# Side-chain substitutions in a minibinder against a Bacillus subtilis phage protein

The target was a phage protein from Bacillus subtilis, possibly a single domain of it.

Target sequence: MKIIKELERGINRLKAKDPFDEAASNLIICIAAYCSEAKINLTTEDGKLNTDLLTRLIEDMPKVIHDLDDSSDAKQYFNHHFGQLALPLLESIKTMAMSVVRHFD

Starting binder sequence: SFIKEIYKFINKVIEFKKSDAKALSKAGNSPPSLRKILRKIIKESIEDLEEVLNILELLKDNSEIYKENKSRAKKALKRFKKLLKAFQ

Modelled complex:
């Protein structure tokens, strides 16, 4: 009985994370991998993060991913995490990802 | 069973972390501000894998499912620690 409660507490700690924060993090990982693959420079001329470009990539990522070759690491990653999500959920994840980016800007 | 459901959940967490590590290994050339965000994500993943290992310690036995999941979680944790160093 005690060990079952300890297991439940451990599982609940892993589940306590906001699932939208986690998904937003996955979308940011996906974009970083895509930019490396596509040789897209996210640095402005003054050496800062191009937040306008990053925001546009966050908005467009599902469409960009759809057009990639199936061997793309970014496409495989995106489909693994988001491939069956309903569009309203994906829009909420985009909003959270933009909030993360603005926090670090 | 309850224990079987826990292993299903742990397996899912480990598989997602493996996918994350693969993608992160391709993102090493990200600019400094993005690398800062990615480092935070990596640190959070390390904490999650440490919690998986804590759960596995409670399930400790001689079964193959225990041994396999412990090995997979430890391997993933080692990979994320290497990623953290690479993103500094």

All structures and binding outcomes described here were computed rather than measured.

## Ile6 to Val

The starting design served as the template, and its Ile6, in the first helix, lay against Leu7 of the target. Substitution with valine had a neutral predicted effect, and the template was kept. Val6 touched the target's Ile11 instead. Valine is also branched and nonpolar, and it probably just traded one hydrophobic contact for another.

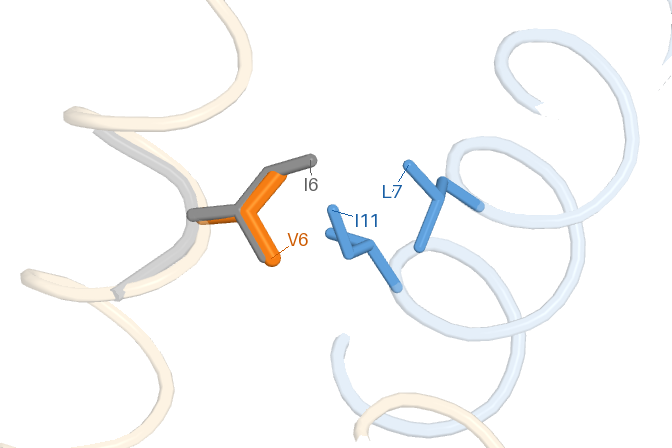
Ile6 to Val near target Leu7 and Ile11, with the old side chain in gray, the new one in orange and target residues in blue. Dashes in these pictures mark polar contacts in a single prediction; the text counts only contacts that most of the models share.

## Lys36 to Arg

Lys36, in the binder's second helix, rested on the target's Phe104. When it was replaced with arginine, the predicted effect was negligible, so lysine stayed. Arg36 only grazed the ring. Elsewhere, binder Glu51 gained a contact with target Gly10, and binder Phe2 lost one with target Leu7. Arginine can stack on aromatic rings, but here it appeared to offer no advantage.

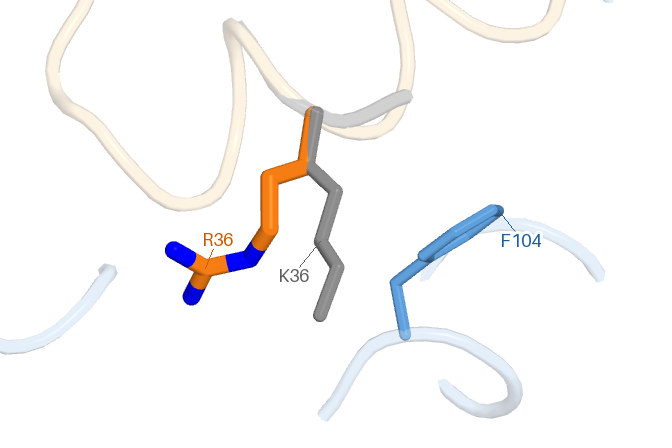
Lys36 to Arg, shown with target Phe104.

## Ser33 to Gln

Near the start of the second helix, binder Ser33 touched Leu49 in a target loop. It was changed to glutamine. The predicted effect was positive, and this mutant became the template.

Gln33 kept the side-chain contact and added a hydrogen bond to the backbone of target Leu49, while binder Pro31 also came against that leucine. Loops often leave backbone groups free to pair with an amide. The gain may have come from this bond or from a longer side chain covering more of the loop.

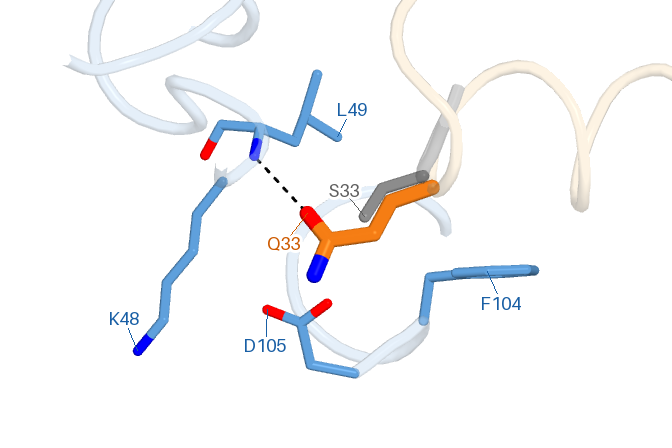
Ser33 to Gln, shown with target Lys48, Leu49, Phe104 and Asp105.

## Gln33 to Leu

The binder's new Gln33, which both touched and hydrogen-bonded to target Leu49, was next exchanged for leucine. The predicted effect was neutral, and glutamine was retained.

Leu33 could not form the hydrogen bond, but it contacted both Leu49 and Phe104 of the target. Farther away, a contact between binder Ile6 and target Ile11 disappeared. Nonpolar packing could apparently stand in for the bond, suggesting that what glutamine and leucine shared, a longer reach than serine, mattered more than polarity.

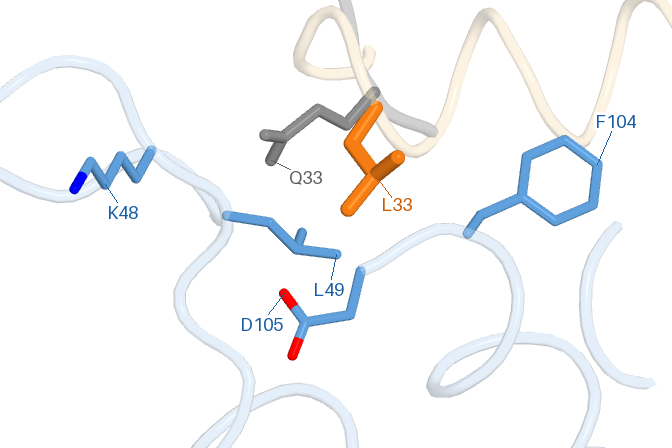
Gln33 to Leu, shown with target Lys48, Leu49, Phe104 and Asp105.

## Val52 to Glu

Val52, in the binder's second helix, made only glancing contact with target Leu14. Glutamate in its place had no appreciable predicted effect and was not adopted. Glu52 was just as loosely engaged, although binder Ser19 and Ile37 picked up contacts with target His80 and Val100, respectively. The position was probably peripheral enough to accept a charge.

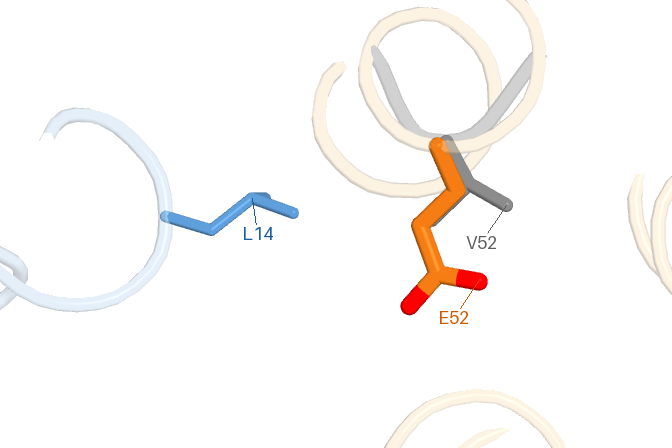
Val52 to Glu, shown with target Leu14.

## Leu59 to Ser

Farther along the same helix, binder Leu59 met target Leu7. A mutant with serine here was neutral in its predicted effect, leaving the template unchanged. Ser59 still touched Leu7, while binder Asp20 lost its packing against target Tyr77. The tolerance of so small and polar a residue suggested that leucine's bulk contributed little here.

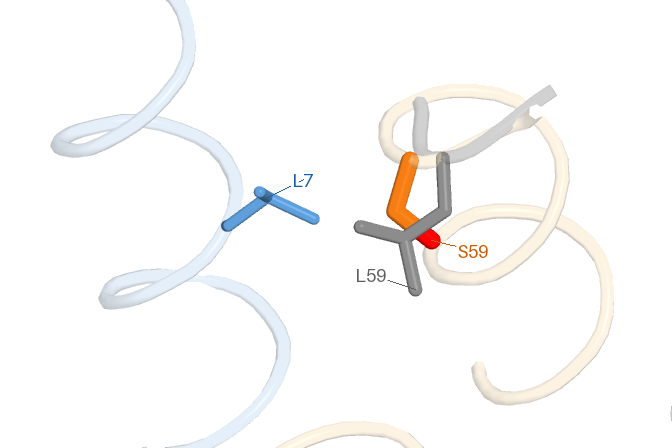
Leu59 to Ser, shown with target Leu7.

## Phe2 to His

At the beginning of the binder's first helix, Phe2 lay across target Ile4, Leu7 and Glu8. Histidine was substituted. The predicted effect was again neutral, and phenylalanine remained. His2 held no consistent contact with the target, so the result suggested that this end of the helix added little. A side chain can touch several residues without being essential.

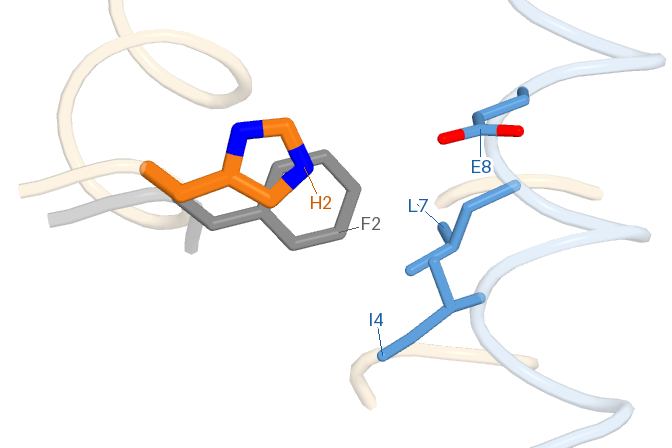
Phe2 to His, shown with target Ile4, Leu7 and Glu8.

## Leu24 to Lys

Binder Leu24, late in the first helix, sat against target Ile29. Replacing it with lysine had a negative predicted effect, and the mutant was discarded.

Lys24 contacted target Tyr77 instead of Ile29, and the surrounding interface shifted. Binder Lys22 and Ala23 gained contacts with target Asp73, as did binder Lys26 with target Ala33. However, binder Phe16 lost touch with target His81, and the hydrogen bonds from binder Asp20 to target Tyr77 and from binder Gln33 to the target's Leu49 backbone disappeared. A charged side chain was probably a poor partner for Ile29, and the rearrangement did not make up for it.

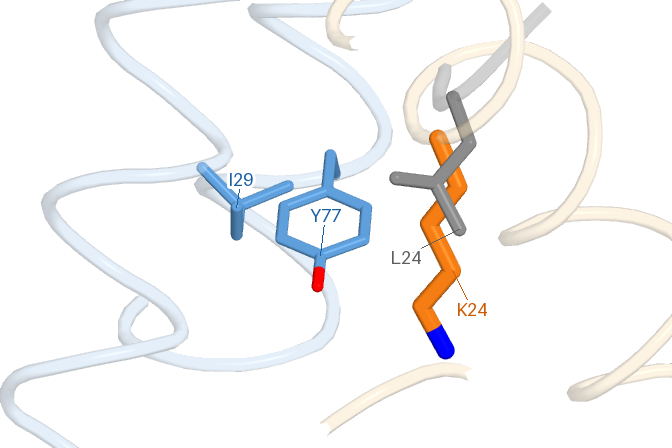
Leu24 to Lys, shown with target Ile29 and Tyr77.

## Leu34 to Ile

In the template, Leu34 of the binder's second helix leaned on target Leu49. Its isomer isoleucine produced a neutral predicted effect and was not carried forward. Ile34 preserved the contact. Binder Ile37 gained one with target Val100, while binder Gln33 lost its hydrogen bond to the target backbone. Either nonpolar shape seemed adequate, and that bond again appeared dispensable.

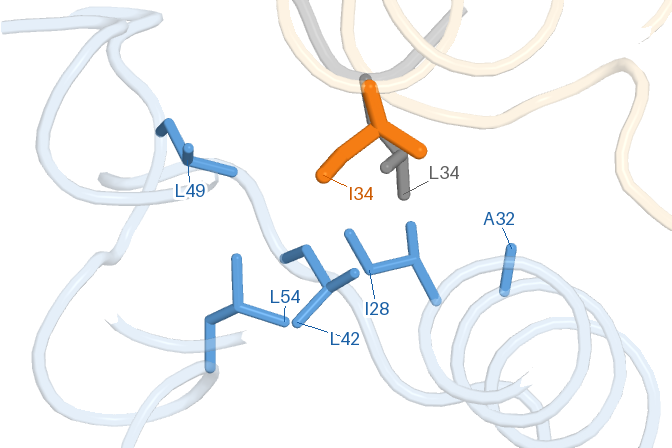
Leu34 to Ile, shown with target Ile28, Ala32, Leu42, Leu49 and Leu54.

## Ala23 to Met

Ala23, in the binder's first helix, touched only Tyr77 of the target. It was lengthened to methionine. Here the predicted effect was positive, and the mutant, which also carried Gln33, became the template.

Met23 reached target Ile29, Ala33, Asp73, Ala74 and Tyr77, spanning two helices. Binder Lys26 gained a contact with target Ala33, although binder Asp20 lost its packing against target Tyr77 and its hydrogen bond to target His81. Methionine is long, flexible and nonpolar, and it probably filled a largely hydrophobic space that alanine had left empty.

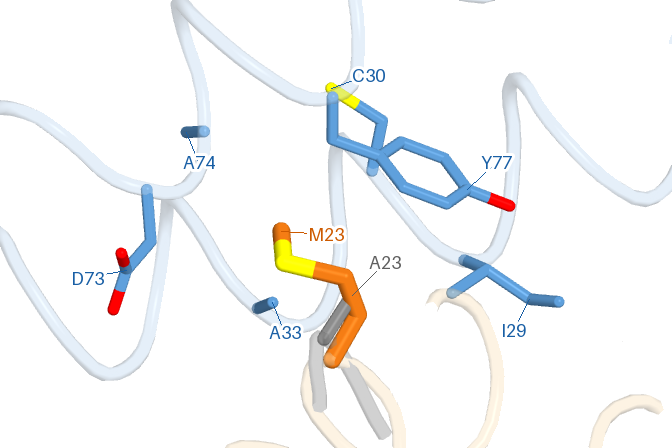
Ala23 to Met, shown with target Ile29, Cys30, Ala33, Asp73, Ala74 and Tyr77.

## Ser19 to Gln

One helical turn earlier, binder Ser19 bordered target Tyr77. The predicted effect of glutamine at this position was neutral, so serine was kept. Gln19 maintained the contact and also touched and hydrogen-bonded to target His80. A surface hydrogen bond competes with water, which may explain why this one brought no clear benefit.

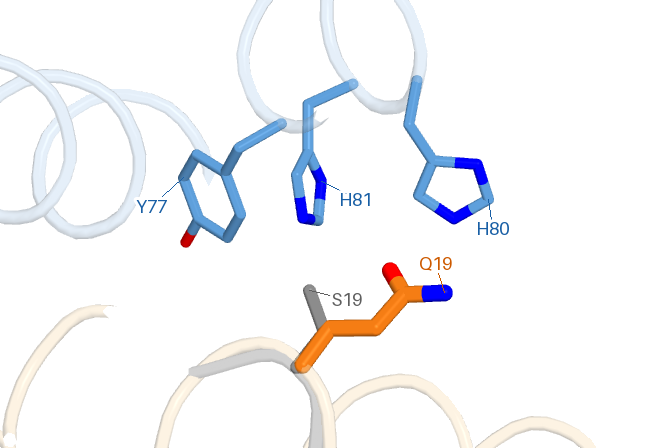
Ser19 to Gln, shown with target Tyr77, His80 and His81.

## Asp20 to Asn

Asp20, in the binder's first helix, contacted target Ile29 and hydrogen-bonded to target Tyr77. Asparagine, its uncharged counterpart, had no notable predicted effect, and the template stood.

Asn20 kept both interactions, packed against Tyr77 and added a hydrogen bond to target Asn26. Meanwhile, binder Phe16 and Ser19 lost their contacts with target His80 and Tyr77, respectively. Gains and losses may have balanced, and the negative charge did not appear necessary.

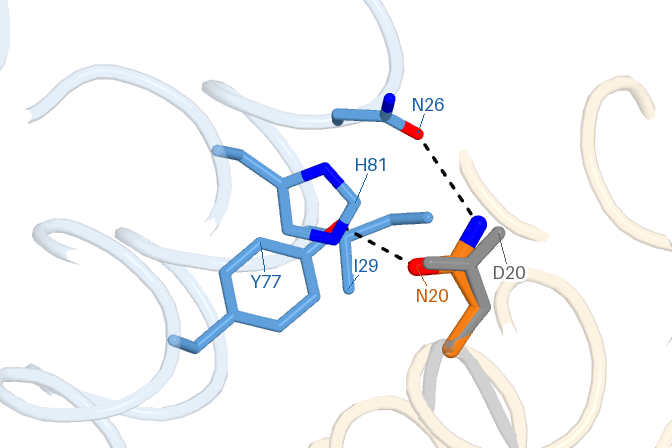
Asp20 to Asn, shown with target Asn26, Ile29, Tyr77 and His81.

## Leu24 to Ile

Binder Leu24, still resting on target Ile29, was changed to isoleucine. This substitution was neutral in predicted effect, and leucine stayed. Ile24 maintained the same contact. Together with the lysine mutant, it suggested that the position needed nonpolar character more than a particular branching pattern.

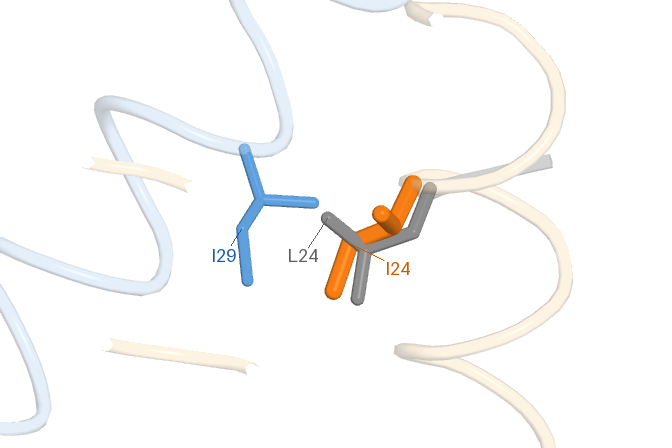
Leu24 to Ile, shown with target Ile29.

## Glu15 to Ile

Glu15, in the binder's first helix, had no persistent partner on the target. With isoleucine there, the predicted effect was negligible, and the substitution was dropped. Ile15 did not engage the target either, so its hydrophobic surface presumably had nothing to add to the interface.

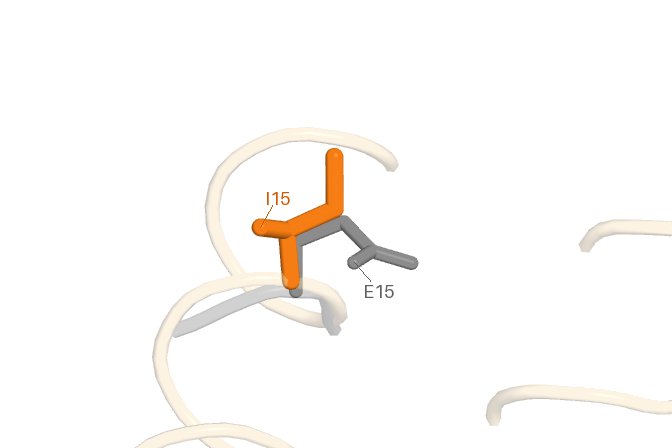
Glu15 to Ile, with no target residue close enough to be drawn.

## Met23 to Asn

Binder Met23, which lay among target Ile29, Ala33, Asp73, Ala74 and Tyr77, was replaced with asparagine. The predicted effect was negative, and methionine was retained.

Asn23 touched only Ala33 and Tyr77 on the target. Being shorter and polar, it probably left space unfilled while placing an amide in mostly nonpolar surroundings. Both alanine and asparagine thus fell short of methionine, although these mutants did not separate length from hydrophobicity.

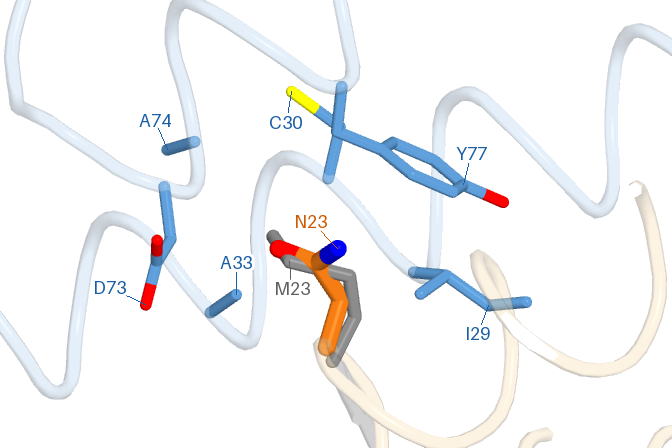
Met23 to Asn, shown with target Ile29, Cys30, Ala33, Asp73, Ala74 and Tyr77.

## Lys22 to Arg

Lys22, in the binder's first helix, formed a salt bridge with target Asp73. Exchanging it for arginine gave a neutral predicted effect, so the template was unchanged. Despite keeping the charge, Arg22 made no lasting contact with the target. The bridge probably contributed little, perhaps because binder Lys26 also paired with Asp73.

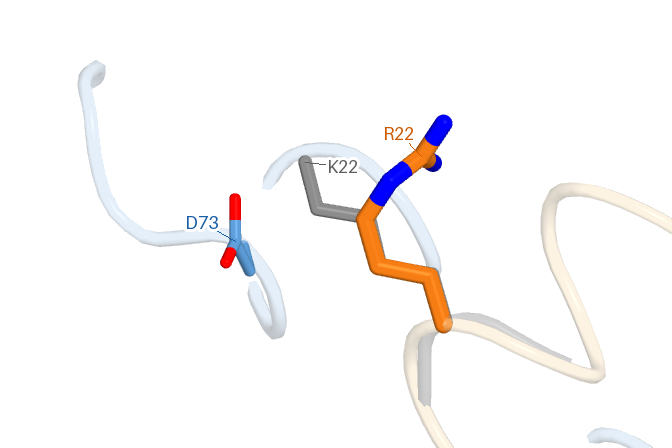
Lys22 to Arg, shown with target Asp73.

## The resulting design

The best design carried two substitutions, Ser33 to Gln and Ala23 to Met. It was predicted to bind far better than the starting design, and its interface was modelled with confidence.

Final binder sequence: SFIKEIYKFINKVIEFKKSDAKMLSKAGNSPPQLRKILRKIIKESIEDLEEVLNILELLKDNSEIYKENKSRAKKALKRFKKLLKAFQ

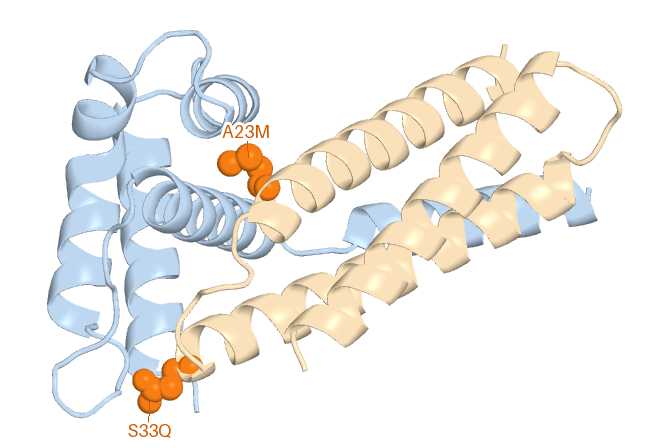
The whole final complex, with the target in pale blue, the binder in pale orange and the side chains that differ from the start as orange spheres.

## What the target wants from a binder

The predictions favored a long nonpolar side chain such as methionine at binder position 23, between the target helices bearing Ile29 and Tyr77. Beside it, position 24 did best with leucine or isoleucine against target Ile29. At binder position 33, glutamine improved on serine beside target Leu49, and leucine did about as well as glutamine.

Other parts of the modelled interface were never substituted, so their importance remained untested. Binder Phe9 and Ile55 covered the target helix around Ile11, binder Phe16 met target His80 and His81, and binder Ile37, Leu38 and Ile41 lined the region around target Ile28 and Ile29. Binder Lys26, Asp48 and Glu51 formed salt bridges with target Asp73, Lys17 and Arg13, respectively.

The predictions argued against lysine at binder position 24 and against small or short polar residues at position 23. They offered no clear reward for extra hydrogen bonds at positions 19 and 20, for arginine in place of lysine, or for hydrophobic bulk out of the target's reach. Overall, they favored filling space around target Ile29 and Leu49 while preserving the nonpolar contacts already there.